# Editing an antibody against a PucR helix-turn-helix domain

The target is a PucR C-terminal helix-turn-helix domain-containing protein from Streptococcus ictaluri, possibly just one domain of it: MFVFDLAERVDDDILSKVDAIYSDYYETLIVFAKENSNYLRTSQKLHIHRNTLSYRLNRIKEETGLDPCLWYQLTRLLYYFSLSYLK

The starting binder is an antibody Fv: VH: EVQLVESGGGLVQPGGSLRLSCAASGFELEYHNMVWVRQAPGKGLEWVAFILAFPDSSYYADTMKGRFTISRDNSKNTLYLQMNSLRAEDTAVYYCTRDNLSYGYYDVWGQGTLVTVSS VL: DIQMTQSPSSLSASVGDRVTITCSASSSVSYVYWYQQKPGKSPKPWIYRTSNLVSGVPSRFSGSGSGTDFTLTISSLQPEDFATYYCQHRRSIPYTFGQGTKVEIK

Predicted complex (target, then binder):
Amino acid sequence: MFVFDLAERVDDDILSKVDAIYSDYYETLIVFAKENSNYLRTSQKLHIHRNTLSYRLNRIKEETGLDPCLWYQLTRLLYYFSLSYLK
Amino acid sequence: EVQLVESGGGLVQPGGSLRLSCAASGFELEYHNMVWVRQAPGKGLEWVAFILAFPDSSYYADTMKGRFTISRDNSKNTLYLQMNSLRAEDTAVYYCTRDNLSYGYYDVWGQGTLVTVSS
Amino acid sequence: DIQMTQSPSSLSASVGDRVTITCSASSSVSYVYWYQQKPGKSPKPWIYRTSNLVSGVPSRFSGSGSGTDFTLTISSLQPEDFATYYCQHRRSIPYTFGQGTKVEIK
Repeated sequence: MFVFDLAERVDDDILSKVDAIYSDYYETLIVFAKENSNYLRTSQKLHIHRNTLSYRLNRIKEETGLDPCLWYQLTRLLYYFSLSYLK
Repeated sequence: EVQLVESGGGLVQPGGSLRLSCAASGFELEYHNMVWVRQAPGKGLEWVAFILAFPDSSYYADTMKGRFTISRDNSKNTLYLQMNSLRAEDTAVYYCTRDNLSYGYYDVWGQGTLVTVSS
Repeated sequence: DIQMTQSPSSLSASVGDRVTITCSASSSVSYVYWYQQKPGKSPKPWIYRTSNLVSGVPSRFSGSGSGTDFTLTISSLQPEDFATYYCQHRRSIPYTFGQGTKVEIK
């Protein structure tokens, strides 16, 4: 199932928050999702320390209100980040 | 060193098919959005297609839909453009390029491969 | 599709001149991206998100604009600035480029 095939009402408040941080975190979210939320593999693929990864994931949660460590919320994050990327 | 190298261009007759390859080194294609851009001789840049890292979805300019297919083989770290039903107006240098996810510009470009569609 | 129209299509200017290139979108876009291309070479990213210089781009270059109207400015043209400049939007697919502006030095 593709994330873009999900019927979801766009929350403009969330989209606005994602637009503000998109460029800092989109790669981090893509790699995190593709590595099945594994911190070690994600940090290795990104060439960063796990503490840096934890910081980035916390910043996403703080800025958007969506926690990338929760599977459904990670799916919503990817949806909103892709909307910002495709803009 | 991060590098993209296109190959597979050449002379083909109208209605023919050609597959372009783009070999990546210094980074893993799997984690990046990848783009094909073309440039007809003496003309400007034209966006052709892209493929997302996640989900693995492809999107095309309207004039290429149904004729061109972008794909990748992550085990070979190679991006492809399958071009079918070629027309004279498809004559161009074809570039593969990497979409920089942080800044939104195309940060790595190959040198291009020339496709000539002529009888 | 959003069309990007650059003006002028070409220009000739002297070293030291101030040069302005415009890029107009057929409908509102969030940002434009500028690329420099020299003959026989692949394009290089030049300005991103309207006004930010890509690393290594000389400070004589600047970008500005919003909505539908955007500019690239060279404050004091240098011989190495001879190139074609392209703007691009990323508002919606396809991410079309402008037709290009060729800068020639007299």

The site is mostly helical, taking in target residues from Y22 to E35, K45, and a stretch from T75 to K87. Numbering runs sequentially along each chain, and antibody residues are marked heavy-chain or light-chain. All structures and binding outcomes here are computed, not measured. Each mutant is made from the working design, the best so far, and compared with it. The starting antibody has no reliable pose on the target.

1. What do heavy-chain E30D and light-chain Y95W do? The modelled interaction gets stronger, and this mutant becomes the working design. A definite pose emerges, with heavy-chain D30 forming a salt bridge and a backbone hydrogen bond to target K34. Light-chain W95 lies against target Y85 and L86 and hydrogen-bonds to the L86 backbone. An acid suits lysine and a broad ring suits those hydrophobic neighbours, so either edit could be responsible.

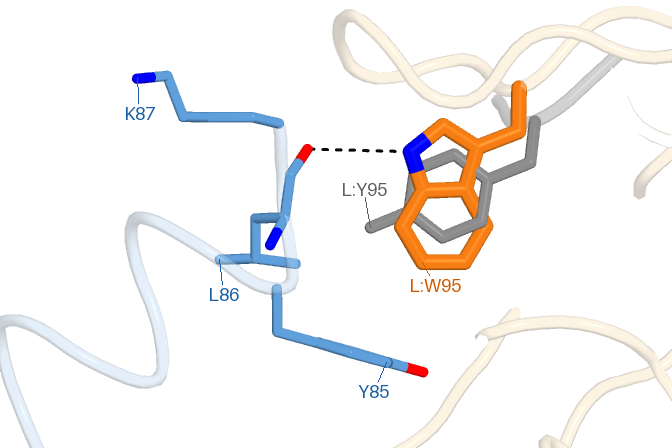
Light-chain Y95W beside target Y85, L86 and K87, with the old side chain gray, the new one orange and the target blue. The close-ups each come from a single predicted structure, whose polar contacts are dashed; a bond that most other predictions lack is treated as absent in the text.

2. How about light-chain R49N with light-chain R91E? The mutant ranks about the same and is set aside. Light-chain R49 only grazes target Y22 and S23, and asparagine finds no lasting contact. Light-chain position 91 brushes target L86 and K87 with either charge. Both positions seem peripheral.

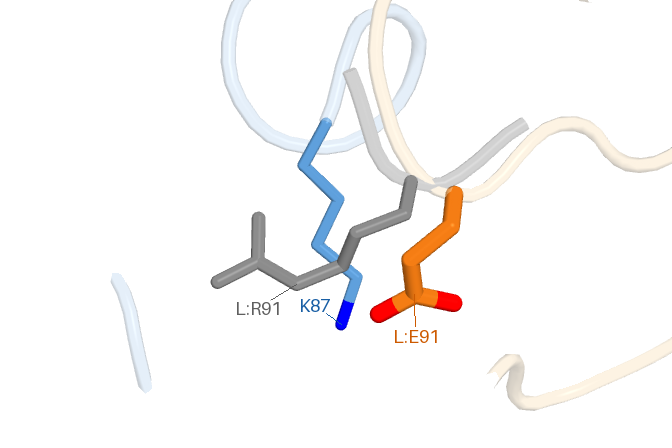
Light-chain R91E near target K87.

3. What happens with heavy-chain Y31A and L52I? The mutant ranks far worse, and its pose becomes uncertain. In the working design, heavy-chain Y31 in CDR-H1 rests on target V31, K34 and K45 and hydrogen-bonds to E35, while heavy-chain L52 in CDR-H2 meets target Y85. Alanine removes both ring and hydroxyl, a plausible cost, though isoleucine's different branching may matter too.

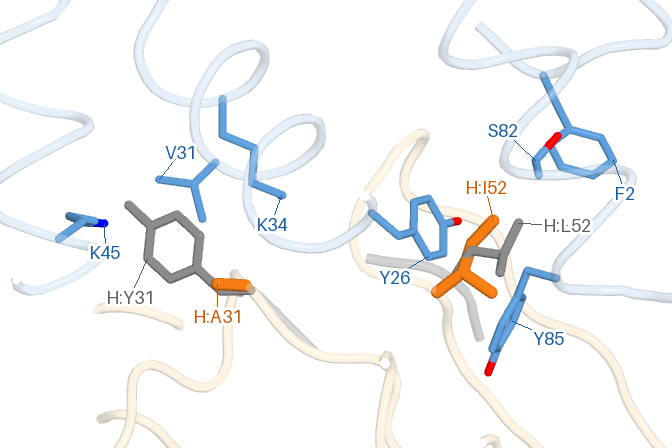
Heavy-chain Y31A and L52I, with target V31, K34, K45 and Y85.

4. What comes of heavy-chain L101I and light-chain I93F? The modelled interaction weakens, with no dependable pose. Heavy-chain L101 in CDR-H3 normally sits against target Y26, E27 and I30, its backbone hydrogen-bonded to Y22. Light-chain I93 hardly reaches target L86. Isoleucine branches closer to the backbone than leucine and may fit less well, but the added phenylalanine could also be the cause.

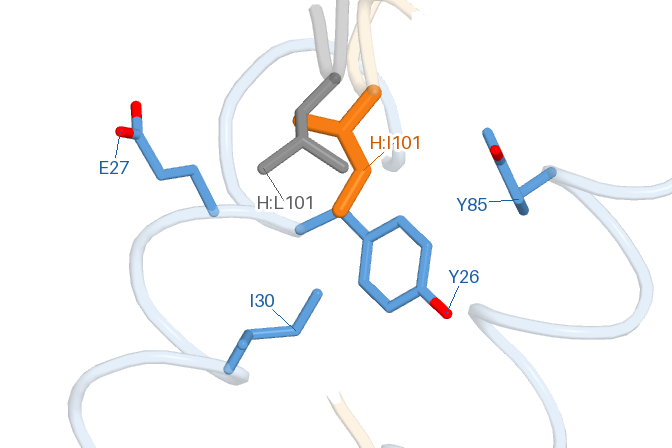
Heavy-chain L101I among target Y26, E27, I30 and Y85.

5. And heavy-chain Y31R with light-chain R49K? This pair ranks far worse and cannot be placed with confidence. Arginine could in principle pair with target E35, but it replaces the tyrosine ring with a positive charge near target K34 and K45. Since light-chain position 49 makes so little contact, the heavy-chain edit is the likelier cause.

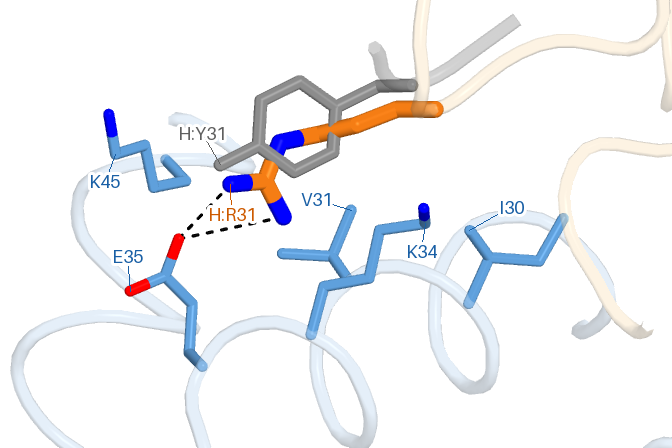
Heavy-chain Y31R near target V31, K34, E35 and K45.

6. What does heavy-chain S102N do alone? The modelled interaction holds about level, and the working design stays. This CDR-H3 serine hydrogen-bonds to the backbone of target S23, whereas asparagine only skims S23 and E27. Heavy-chain F54 also loses touch with target A33. Neither contact appears essential.

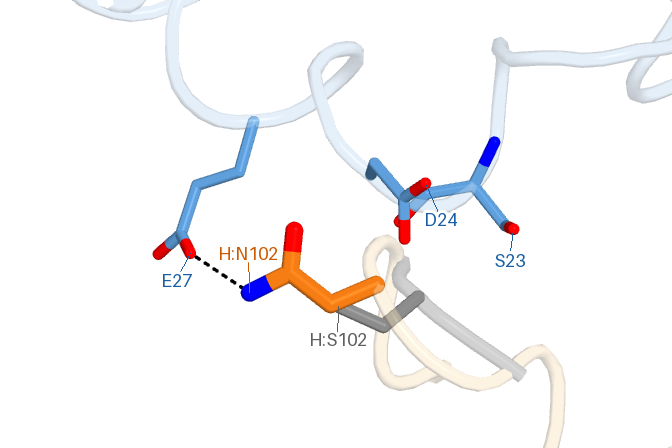
Heavy-chain S102N beside target S23, D24 and E27.

7. How do heavy-chain L52Y and G104N fare? The modelled interaction gets much stronger, and both edits join the working design. Where leucine met only target Y85, heavy-chain Y52 spreads across S82, Y85 and L86 and hydrogen-bonds to the S82 backbone. In CDR-H3, heavy-chain N104 hydrogen-bonds to target Y22, where glycine had no steady partner. Heavy-chain N33 also switches its hydrogen bond from target Y85 to Y26. Both new side chains plausibly fill unused space and supply a polar partner, but their shares cannot be separated.

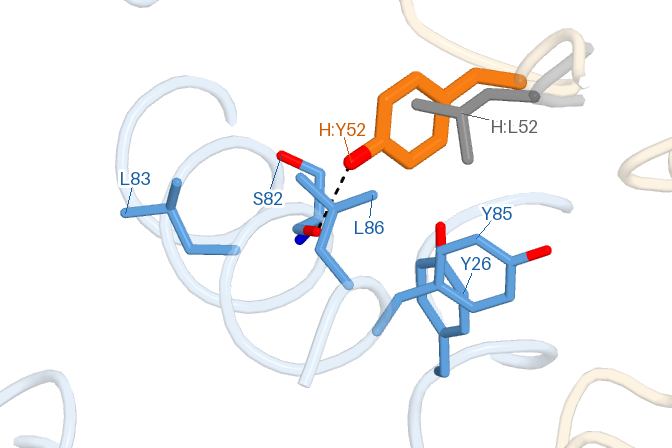
Heavy-chain L52Y with target Y26, S82, Y85 and L86.

8. What about heavy-chain F54R and P55A? The ranking falls sharply, and no clear pose remains. In CDR-H2, heavy-chain F54 ordinarily nestles against target F4, A33, K34 and L78, and heavy-chain P55 against target F2 and F4. Arginine probably suits this largely hydrophobic patch poorly, and losing proline may loosen the loop.

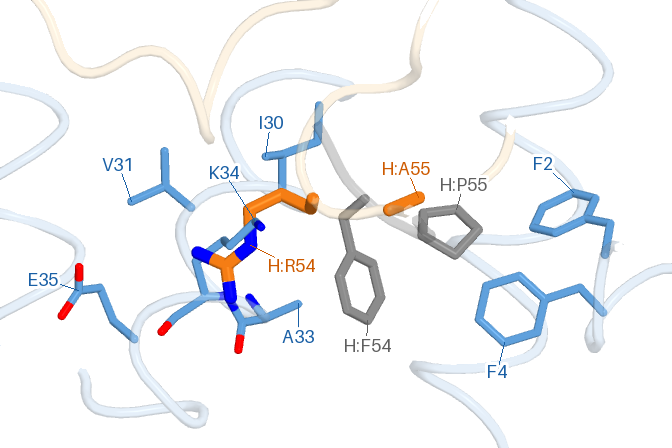
Heavy-chain F54R and P55A, laid onto the working design's pose, near target F2, F4, A33 and K34.

9. Where do heavy-chain F50Y and L101F lead? To a much weaker modelled interaction. Heavy-chain F50 in CDR-H2 presses on target Y85 and L86, but tyrosine scarcely reaches Y85. Heavy-chain F101 keeps the packing on target Y26, E27 and I30 yet loses the backbone hydrogen bond to Y22. Heavy-chain N33 loses its bond to target Y26 as well. Extra bulk at either position may unsettle the fit.

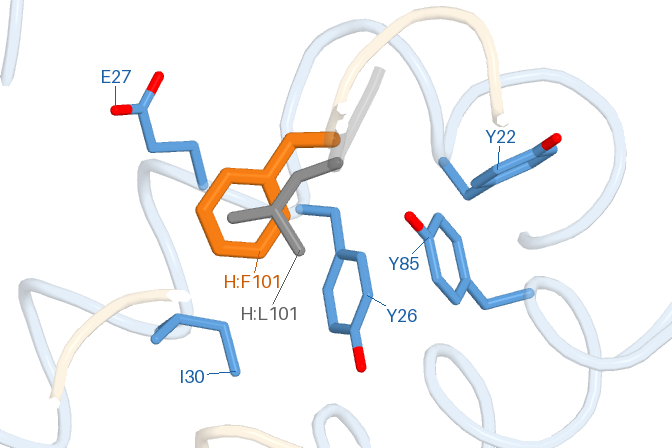
Heavy-chain L101F with target Y22, Y26, E27, I30 and Y85.

10. What does heavy-chain N33L change? The mutant ranks far worse. Leucine at this CDR-H1 position still touches target Y85 but cannot keep asparagine's hydrogen bond to Y26. The pose shifts: heavy-chain F50 and Y52 come off target Y85, and Y52 loses its bond to target S82, while heavy-chain L101 and N104 move onto Y85. A nonpolar side chain here seems to disturb its neighbours.

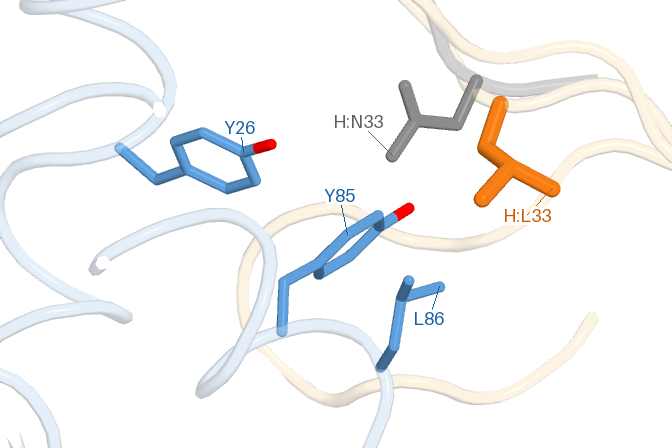
Heavy-chain N33L near target Y26, Y85 and L86.

11. How does heavy-chain S57F combine with light-chain R90T? The modelled interaction gets much weaker, leaving the pose unresolved. Heavy-chain S57 only grazes target F2, and light-chain R90 lightly touches target Y85, L86 and K87. Such faint contacts do not explain the drop.

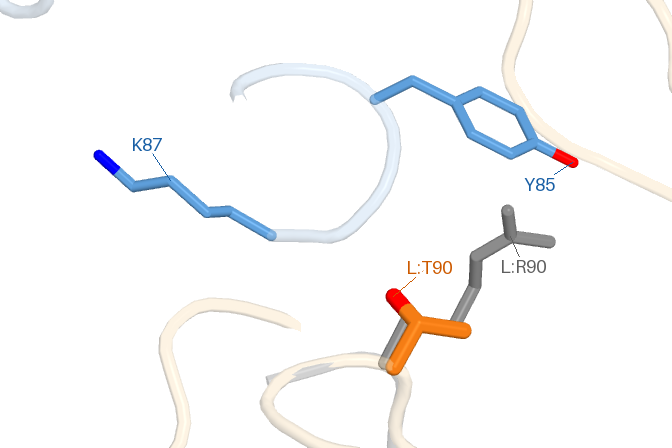
Light-chain R90T, laid onto the working design's pose, near target Y85 and K87.

12. What if the edit is heavy-chain N33S? It ranks worse. Serine hydrogen-bonds to target Y85, giving up asparagine's packing there and its bond to Y26. Heavy-chain Y52 again loses its bond to target S82, and heavy-chain D30 and A53 lose packing on target K34 and I30, respectively. Polarity alone seems insufficient, so size and shape probably count too.

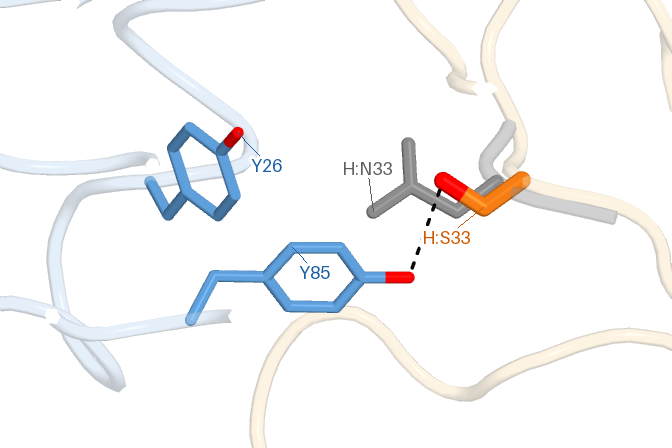
Heavy-chain N33S with target Y26 and Y85.

13. What follows from heavy-chain D99T? The mutant ranks far better and becomes the working design. In CDR-H3, threonine hydrogen-bonds to and packs against target Y85, just as aspartate did. Around it, heavy-chain N104 gains packing on target Y85, light-chain R90 bonds to the Y85 backbone, and heavy-chain Y103 settles on target S23. Some contacts go, including heavy-chain Y31 with target K45 and heavy-chain N33's bond to target Y26. A likely explanation is that threonine keeps the hydrogen bond without the cost of burying a charge.

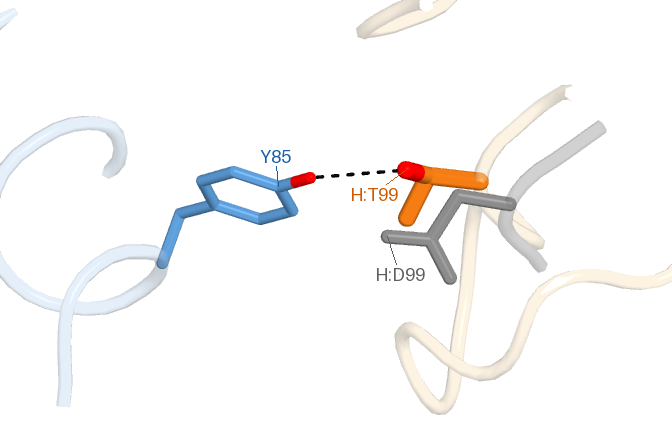
Heavy-chain D99T beside target Y85.

14. What is the effect of heavy-chain Y31F? The modelled interaction is much weaker. Phenylalanine keeps the ring against target V31 and K34, and even reaches K45, but cannot hydrogen-bond to E35. This edit isolates the hydroxyl, suggesting that its bond matters greatly, which also fits the alanine and arginine mutants.

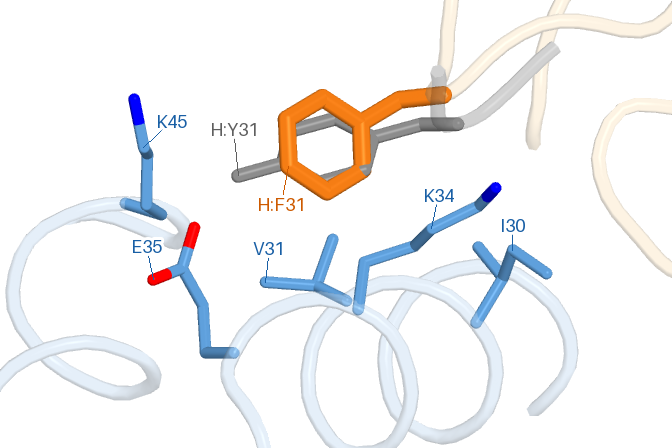
Heavy-chain Y31F near target V31, K34, E35 and K45.

15. How do heavy-chain N33E and light-chain S92A turn out? They rank far worse. Glutamate keeps asparagine's packing on target Y85 and adds packing and a hydrogen bond to Y26. Alanine gives up serine's faint touch on target L86. These contacts do not explain the loss, though a charge between two tyrosines may cost more than the bond repays.

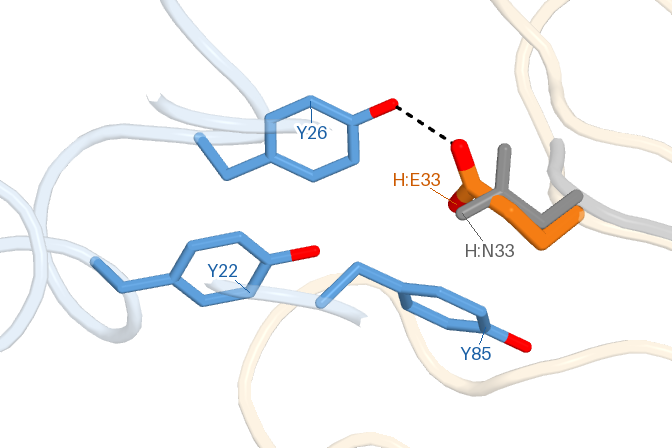
Heavy-chain N33E with target Y22, Y26 and Y85.

The best design is mutant 13, which carries heavy-chain E30D, L52Y, D99T and G104N and light-chain Y95W. It ranks far better than the start and has a confidently predicted interface.

Its sequence is: VH: EVQLVESGGGLVQPGGSLRLSCAASGFELDYHNMVWVRQAPGKGLEWVAFIYAFPDSSYYADTMKGRFTISRDNSKNTLYLQMNSLRAEDTAVYYCTRTNLSYNYYDVWGQGTLVTVSS VL: DIQMTQSPSSLSASVGDRVTITCSASSSVSYVYWYQQKPGKSPKPWIYRTSNLVSGVPSRFSGSGSGTDFTLTISSLQPEDFATYYCQHRRSIPWTFGQGTKVEIK

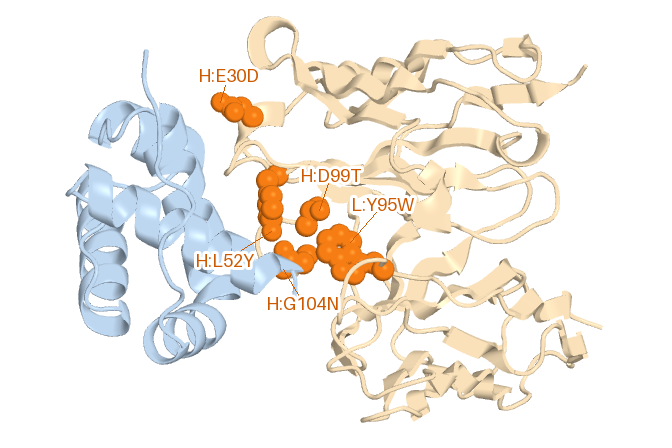
The final complex, with the target pale blue, the binder pale orange and side chains that differ from the start as orange spheres.

So what does this target want? The predictions favor surrounding target Y85 and L86 with aromatic rings, at heavy-chain F50 and Y52 and light-chain W95. Neutral polar side chains complete the shell around Y85: heavy-chain N33, T99 and N104, the last also hydrogen-bonding to target Y22. Light-chain R90 bonds to the Y85 backbone.

Elsewhere, the predictions favor heavy-chain Y31, with its hydroxyl on target E35, and acids at heavy-chain 28 and 30 facing target K45 and K34. The preferred design also keeps hydrophobic heavy-chain F54 and P55, which end up on target L78 and Y79, and heavy-chain L101 against target Y26 and E27, although these were only edited in pairs.

The predictions argue against losing the hydroxyl at heavy-chain 31, replacing heavy-chain N33, or keeping aspartate at heavy-chain 99. Charge at heavy-chain 54 and extra bulk at heavy-chain 50 or 101 are also suspect. Heavy-chain 102 and light-chain 49 and 91 appear more tolerant, but their edits bring no predicted gain.